# Shaping a minibinder against a YaeQ family protein

The target is a YaeQ family protein from Pseudoalteromonas.

Target sequence: MADKSRLFKAHIDVSDIDHHRYEHKDFTLALLPNEDITHFLLKLIGYSLLPLNEANIYSPKAHVFNPDVGIQSLDERFEIWLDAGFPSIKRIDKASHKAKQIIILTPTYSDWLDENKQKLRLIDNLQLISIDNCFINNIEDNIERKLDWSVILESNKISISDNHGFYEANLNTLSLA

Starting binder: QRLSEMTREELLELFLRAFDAYYRFFRKRMRFAKNPAERRETFREFLSYMLRKFRDFLEAFFQ

In silico complex, binder last:
């Protein structure tokens, strides 16, 4: 089958008020033919939560075990491993041995959390962050191949302005203990 | 770094960086306002945010 990936050209400008970090990046990212647009957006949101000049967005590759977004250390391990959406417990457990910190960025009110809560509690270096579905859906409704995001992070809140709208949500860090 | 541990110059710089970030964010929003009334309301929202940040600055500055 011919390549049906959709290429997005992104400019993401992040102002992390709490940590006094002000960064921007220009890059191209492919939405794969079988990739859910919600997962694609969660990867970009996750990327915006991390120091942009240290983090990388990874593409799926056969026989390579990488996060969706990560900050790699010099010893082939990760300082931060971020997965978007609903990764399997087996994947999370494997990643927990390769990274100092695991972050899962997931939509609020999913069956995934309820179904996996007991097993997720066993992973000591896991941080679970949820974000409201309405925030994601509103961005999705206005998405274009040229992404121009201004992002503000302050007090557990993310605010994004693109060329069509303004979106705001709380970043809810969930306790599993 | 806690606000109570910052110098006056560091507190001012923190406020000015936040002002610049919010100004740029709201300026972008104002470009897409549908009419002059919406543009004015967006600007008022910006000023409301900045008054809150200024209050936080003053409270730390005069600790």
């Amino acid at each position: 089958m011919a390549d049906k990936s959709r290429l997005f050209k992104a400019h993401i400008d992040v102002s992390d008020i709490d940590h006094h970090r002000y960064e921007h990046k220009d890059f191209t990212l492919a939405l794969l033919p079988n990739e859910d647009i919600t997962h694609f957006l969660l990867k970009l949101i996750g990327y915006s939560l991390l120091p942009l000049n240290e983090a990388n967005i990874y593409s799926p590759k056969a026989h390579v075990f990488n996060p969706d977004v990560g900050i790699q250390s010099l010893d082939e391990r990760f300082e931060i491993w971020l997965d978007a959406g609903f990764p399997s417990i087996k994947r999370i457990d494997k990643a927990s041995h390769k990274a100092k910190q695991i972050i899962i960025l997931t939509p609020t009110y999913s069956d995934w959390l309820d179904e996996n809560k007991q097993k997720l509690r066993l992973i000591d270096n896991l941080q679970l962050i949820s974000i409201d579905n309405c925030f994601i859906n509103n961005i999705e409704d206005n998405i274009e191949r040229k992404l121009d995001w201004s992002v503000i992070l302050e007090s557990n809140k993310i605010s994004i302005s693109d060329n069509h709208g303004f979106y705001e949500a709380n970043l809810n860090t969930l306790s599993l203990a | 770094q806690r606000l109570s541990e910052m110098t006056r110059e560091e507190l001012l710089e923190l406020f000015l960086r936040a002002f610049d970030a919010y100004y740029r964010f709201f300026r972008k929003r104002m470009r897409f306002a549908k009419n002059p009334a919406e543009r004015r309301e967006t600007f008022r929202e910006f000023l409301s945010y900045m008054l809150r940040k200024f209050r936080d600055f003053l409270e730390a500055f005069f600790q």

Every structure and outcome here is a computer prediction, with nothing measured.

## The first helix and the target's strands

Problem: Step 1 is Y22L/R27K. Binder Y22 packs against target I17 and I152 and hydrogen-bonds to E154; R27 has no lasting contact. Would the variant outcompete the starting design?

Solution: Yes, by a wide predicted margin, so it becomes the baseline. L22 keeps only target I152, K27 stays free, and binder K53 loses its salt bridge to target E154. However, binder F25 and F26 now reach target V151 and I152, respectively. The smaller leucine may let the helix settle against this hydrophobic patch.

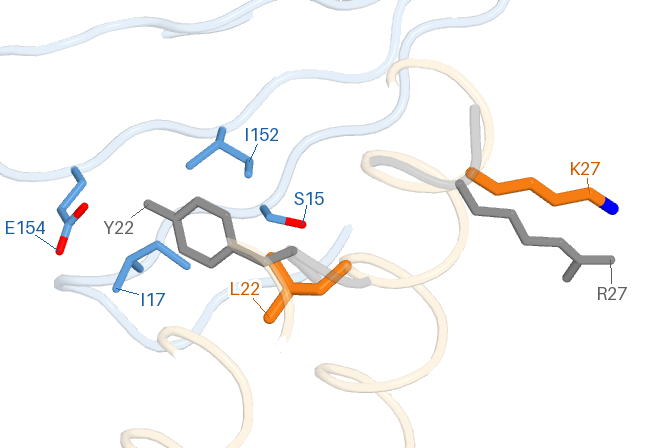
Y22L/R27K near target I17, I152 and E154, with old side chains gray, new ones orange and target residues blue. Here and below, any dashes link polar atoms that lie close in one sampled model; the text goes by what most predictions agree on, which may be fewer bonds.

Problem: Step 2 is A21N/K53I. Binder A21 rests on target Y22, and K53 hydrogen-bonds to target H20, Y22 and the I17 backbone. Which binds more strongly, variant or baseline?

Solution: The variant is predicted stronger and becomes the baseline. N21 packs against target D13 and hydrogen-bonds to the V14 and E23 backbones, while I53 lies against target Y22. An amide suits exposed strand backbone and isoleucine suits a ring, so either could contribute.

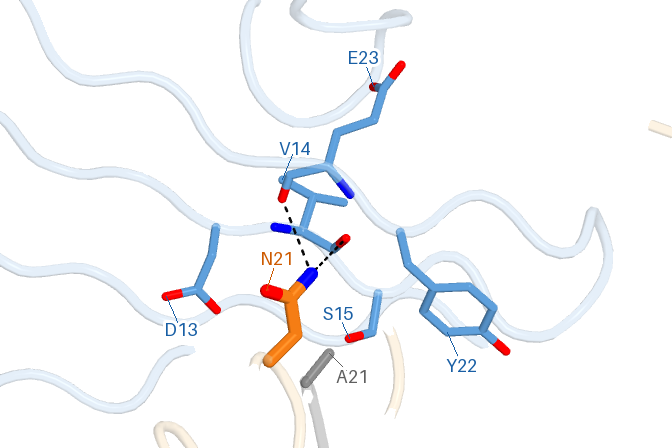
A21N beside target D13, V14, Y22 and E23.

Problem: Step 3 is F15L/F32T. Binder F15 makes no regular target contact, while F32 covers target N163, H164 and G165. Is this a gain or a loss for binding?

Solution: A large predicted loss, so the baseline stays. T32 meets target F166 instead, and binder N21 loses its bond to the target V14 backbone. Threonine may fit this loop poorly, or L15, still away from the target, may disturb the binder's own packing.

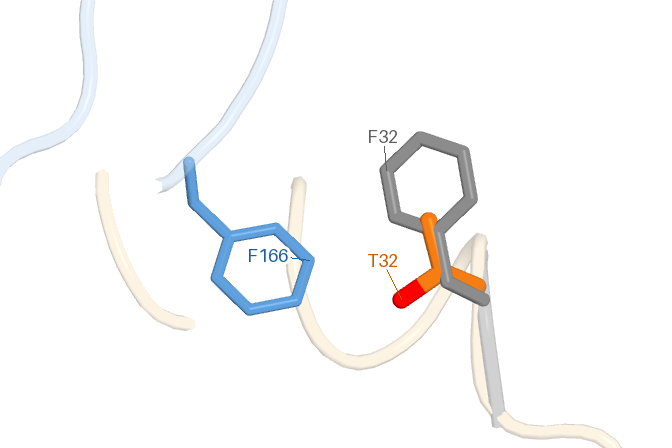
F32T near target F166, with the old binder overlaid on the new pose.

Problem: Step 4 is L14N/N21H/L22I/F32H. Binder L14 touches target Y22, N21 bonds to the V14 and E23 backbones, L22 contacts S15 and I152, and F32 covers N163 through G165. Does this strengthen the hold?

Solution: No, predicted binding stays roughly level, and the baseline stands. H21 packs without those backbone bonds, and I22 only grazes the target. Meanwhile N14 bonds to the target H20 backbone, and H32 to those of D162 and G165. Gains and losses may cancel.

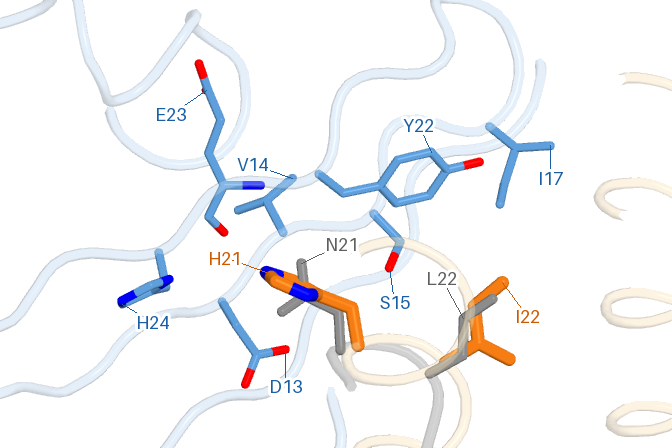
N21H/L22I among target D13, S15, I17, Y22 and E23.

Problem: Step 5 is L3Y/A18M/N21K/R29I. Binder L3 leans on target H20, A18 on Y22 and R29 on F166, while N21 bonds to the V14 and E23 backbones. What happens to binding?

Solution: It is predicted to weaken sharply, and the variant is dropped. No reliable binding arrangement emerges, so contacts cannot explain the result. Longer side chains at 18 and 21 might crowd the target's strands.

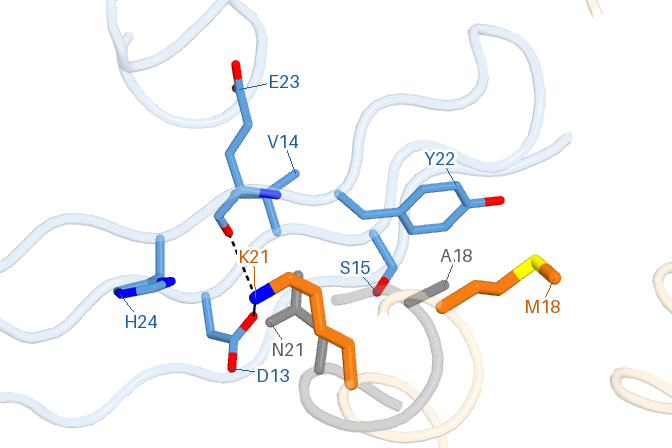
N21K/A18M near target D13, V14, Y22 and E23.

## The flanks, around target H20 and N163

Problem: Step 6 is L14N/F32N/A37K/F57H. Binder L14 touches target Y22, F32 covers N163 through G165, and F57 brushes H20 and Y22; A37 has no stable contact. Would this variant outcompete the baseline?

Solution: Yes, plausibly it would, and this predicted gain makes it the new baseline. N14 bonds to the target H20 backbone, and H57 packs on that residue. N32 bonds to the target N163 backbone and touches H164; K37 stays free. Polar side chains probably suit these exposed flanks, though no substitution is isolated.

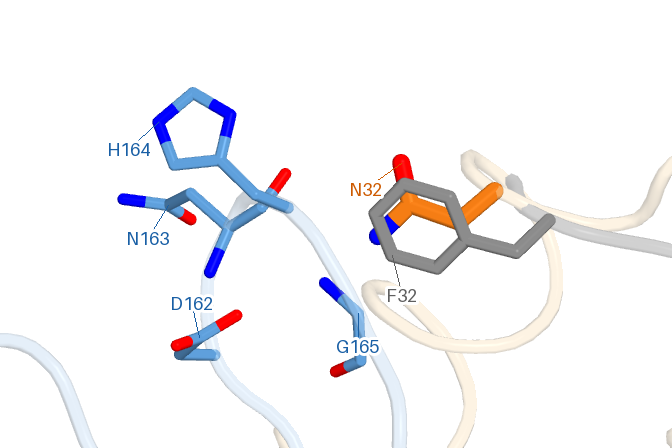
F32N beside target N163, H164 and G165.

Problem: Step 7 is L3I/N14G/K28P/D56E. Binder L3, N14 and D56 all engage target H20. K28 forms a salt bridge with target D148, bonds to S150 and lies along S161 through N163. How does the variant rank against the baseline?

Solution: The baseline is predicted to bind more strongly and stays. I3 and E56 keep their contacts with target H20, but G14 loses its bond and P28 hardly reaches the target. Proline removes the positive charge and, like glycine, tends to destabilize helices; both could matter.

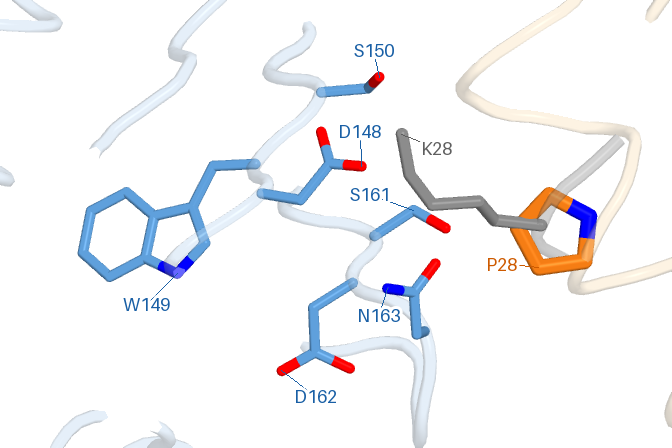
K28P facing target D148, S150, S161 and D162.

Problem: Step 8 is R52Y/D56E. Binder R52 forms a salt bridge with target E154, while D56 packs and hydrogen-bonds with H20. Is this a gain or a loss?

Solution: Neither, by prediction, so the baseline is kept. Y52 trades the salt bridge for packing on target I17 and H20, and E56 does what aspartate did. The bridge seems replaceable, and the longer acid tolerable.

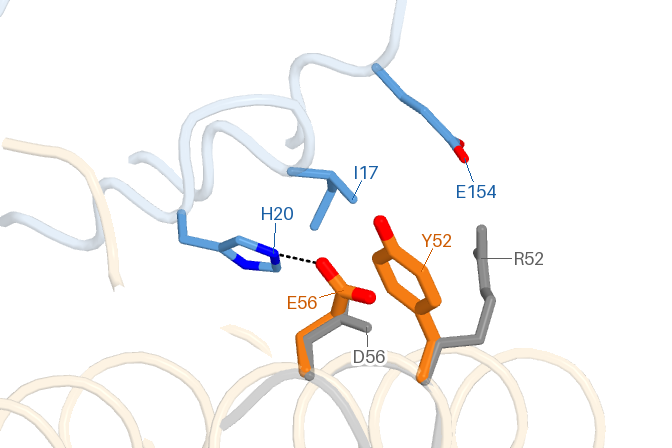
R52Y/D56E around target I17, H20 and E154.

## The acidic patch and the neighboring strands

Problem: Step 9 is L3H/R24H. Binder L3 rests on target H20. R24 packs and bonds with target H11 and forms salt bridges with D13 and D148. Does this tighten the binder's grip?

Solution: No, predicted binding weakens, and the baseline holds. H24 of the binder only skims target D13 and S150. H3 still touches target H20, but binder I53, D56 and H57 lose it. A short, mostly neutral histidine may suit the acidic patch poorly, or the disruption around H20 may be responsible.

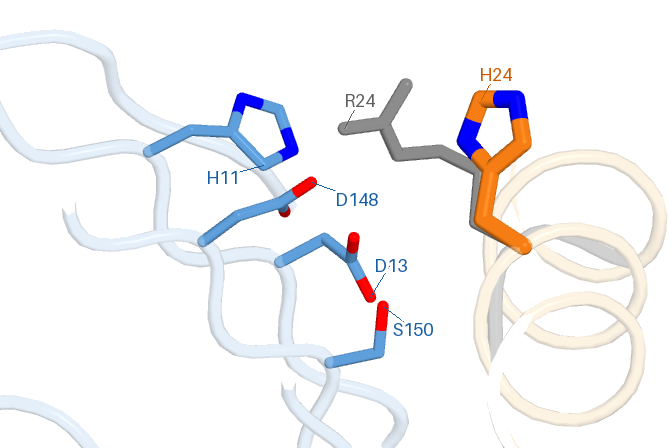
R24H opposite target H11, D13, D148 and S150.

Problem: Step 10 is R24K/Y49D. Binder R24 engages target H11, D13 and D148; Y49 packs on target I17, I152 and E154, also bonding to the last. What happens to binding?

Solution: Predicted binding is roughly unchanged, and so is left to the existing baseline. K24 makes only glancing contact, while D49 keeps target I17 but sits near the like-charged E154. The contacts hardly explain this tolerance. Positive charge at 24 may matter more than particular salt bridges, and binder N32 adds a bond to the target D162 backbone.

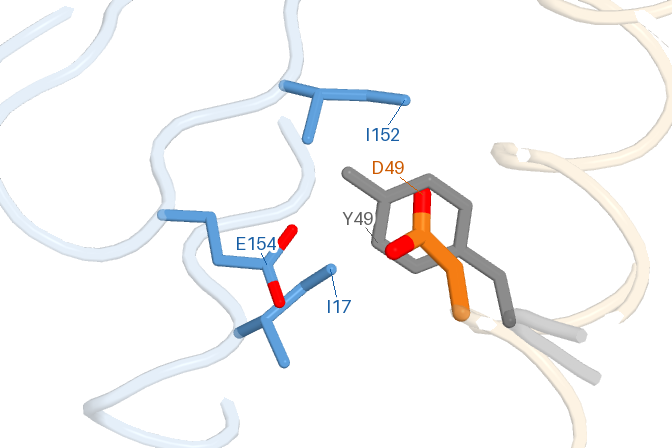
Y49D near target I17, I152 and E154.

Problem: Step 11 is N32H/H57F. Binder N32 bonds to the target N163 backbone and touches H164; H57 packs on target H20. Would the variant outcompete the baseline?

Solution: No, it is predicted to lose and is set aside. H32 moves to target F166, F57 moves to Y22, and binder I53 loses target H20. Both flanks thus give up contacts. Histidine at 32 did reach the loop in step 4, so its fit likely depends on context.

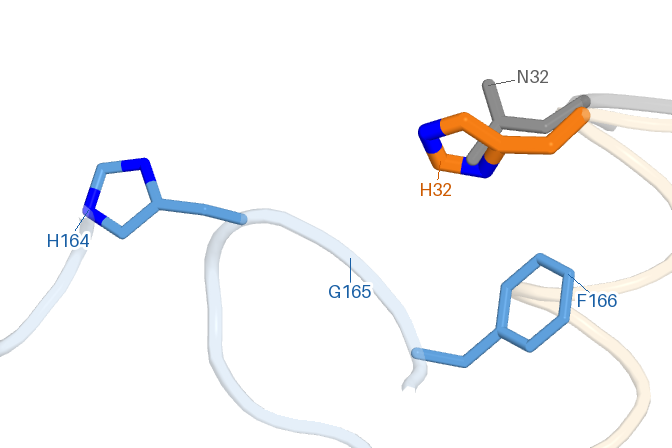
N32H near target H164, G165 and F166, with the old binder overlaid on the new pose.

Problem: Step 12 is A18L/F25Q/K28S/R29L. Binder F25 spreads over target S150 through I152, S159 through S161, and F166. A18 touches target Y22, K28 pairs with D148, and R29 lies on F166. Which binds more strongly, variant or baseline?

Solution: The baseline, by a large predicted margin, so it stays. The binder shifts position. L18 and L29 keep their partners, but Q25 retains only target S161 and F166, and S28 loses the salt bridge. Removing a broadly packed ring and its charged neighbor probably unseats the helix.

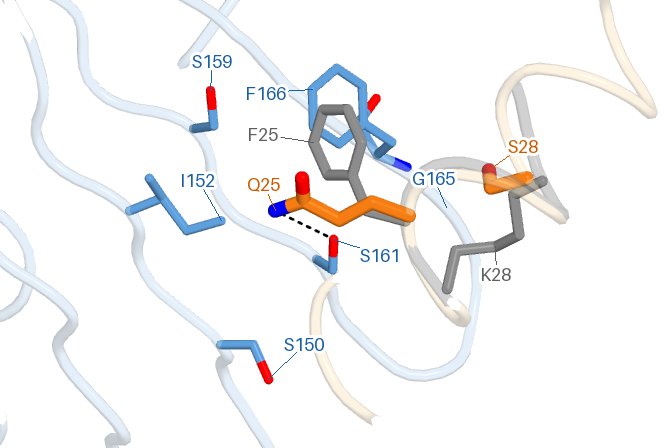
F25Q/K28S by target S150, I152, S161 and F166, with the old binder overlaid on the new pose.

Problem: Step 13 is K28Y/H57N. Binder K28 pairs with target D148, bonds to S150 and runs along S161 through N163; H57 rests on target H20. Is this a gain or a loss?

Solution: A predicted loss, leaving the baseline in place. Y28 covers similar ground and hydrogen-bonds to target D148, but cannot form a salt bridge. N57 loses steady contact. Either change could account for the decline.

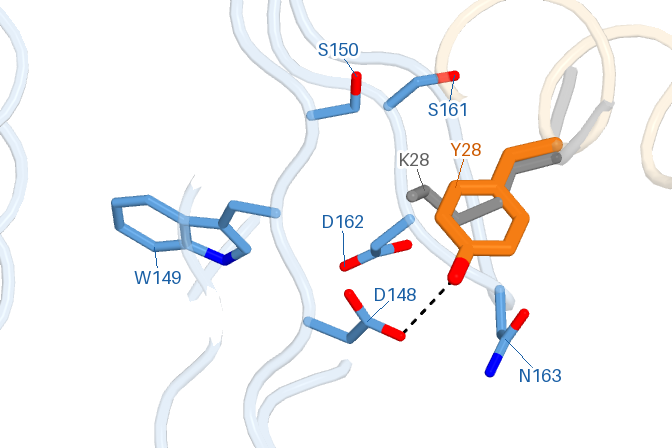
K28Y against target D148, S161, D162 and N163.

Problem: Step 14 is N14Y/R24Y/K28R/D56N. Binder N14 and D56 hydrogen-bond to target H20, R24 pairs with D13 and D148, and K28 with D148. Does this strengthen the hold?

Solution: No, predicted binding is much weaker, and the baseline remains. R28 keeps the salt bridge and bonds extensively, but Y24 reaches only target D148, and Y14 and N56 lose their bonds to H20. Losses at the other positions probably outweigh anything arginine offers.

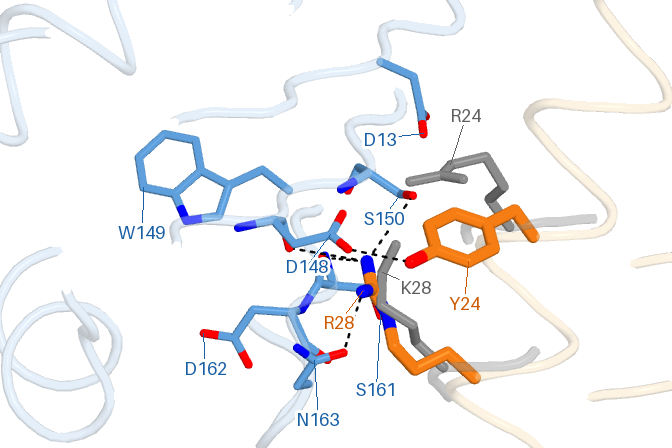
K28R/R24Y around target D13, D148, S150 and S161.

## The rim, around target Y22, I152 and H164

Problem: Step 15 is R17Y/F26M/R31Q/D56Y. Binder R17 packs on target Y22 and bonds to its backbone. F26 touches target I152, R31 bonds to N163, and D56 bonds to H20. What happens to binding?

Solution: It falls steeply in the prediction, so the variant is discarded. Y17 moves to target H24, M26 and Q31 lose contact, and Y56 packs on H20 without bonding. Binder L22 also leaves target I152. The damage may be cumulative.

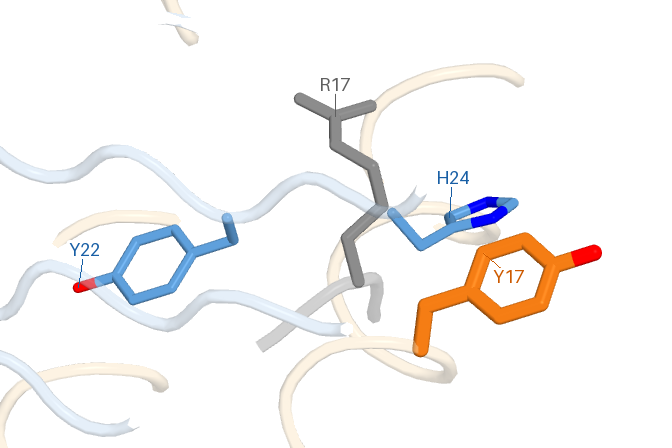
R17Y near target Y22 and H24.

Problem: Step 16 is Q1D/R17E/F26L/Y49L. Binder Q1 grazes target H19, R17 holds Y22, F26 touches I152, and Y49 spans I17, I152 and E154. Would this variant outcompete the baseline?

Solution: Plausibly not; the predictions are evenly matched, and the baseline stays. D1 and L26 make no lasting contact, L49 keeps only target I17, and E17 packs on target Y22 while bonding to H24. These positions seem adaptable, perhaps helped by binder R2 newly bonding to the target H20 backbone.

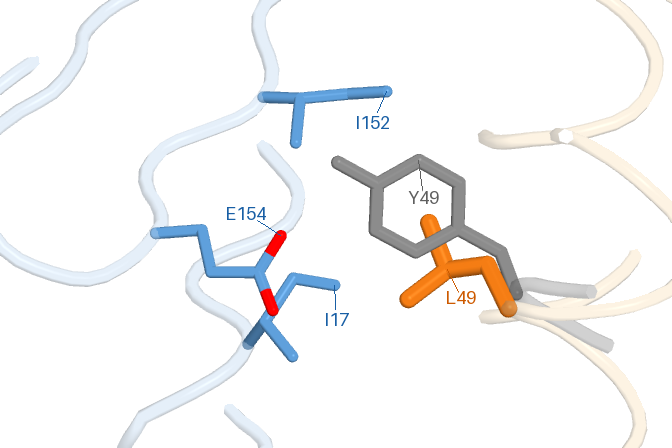
Y49L beside target I17, I152 and E154.

Problem: Step 17 is R17L/N32R. Binder R17 packs and bonds with target Y22, while N32 bonds to the N163 backbone and touches H164. Which ranks higher, variant or baseline?

Solution: Neither; their predicted binding is equivalent, and the baseline is retained. L17 only brushes target Y22 and H24, while R32 bonds to the target N163 and H164 backbones. Arginine appears able to take over asparagine's role, possibly offsetting the loss at 17.

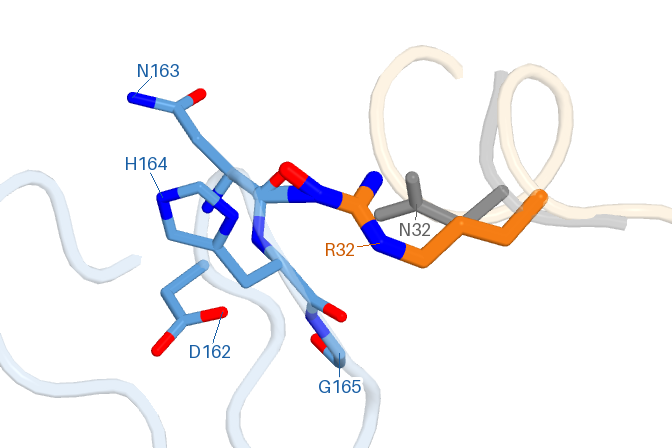
N32R along target N163, H164 and G165.

## What this target wants

The best design comes from step 6. It carries L14N/A21N/Y22L/R27K/F32N/A37K/K53I/F57H and is predicted to bind far better than the start, with a confidently modelled interface.

Final binder: QRLSEMTREELLENFLRAFDNLYRFFKKRMRNAKNPKERRETFREFLSYMLRIFRDHLEAFFQ

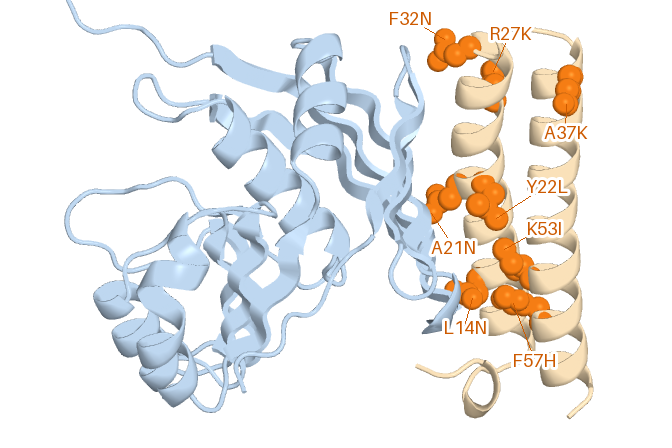
The final complex, with the target pale blue, the binder pale orange and side chains that differ from the start as orange spheres.

The predictions favor an aromatic anchor at binder position 25, spread across the target strands bearing I152 and S161, with a modest hydrophobic residue such as L22 alongside. They favor positive charge at binder 24 and 28, facing target D13 and D148. Hydrogen-bonding side chains suit the exposed backbone: binder N21 at target V14 and E23, N14 at H20, and asparagine or arginine at 32 by the N163 loop. Around target H20, they favor binder I53, an acid at 56 and histidine at 57. Binder positions 17, 26, 49 and 52 accept some alternatives.

The predictions argue against replacing the F25 ring with a polar chain, removing charge at 24 or 28, enlarging A18, or stripping the contacts around target H20. Because every substitution came with others, these preferences remain inferences.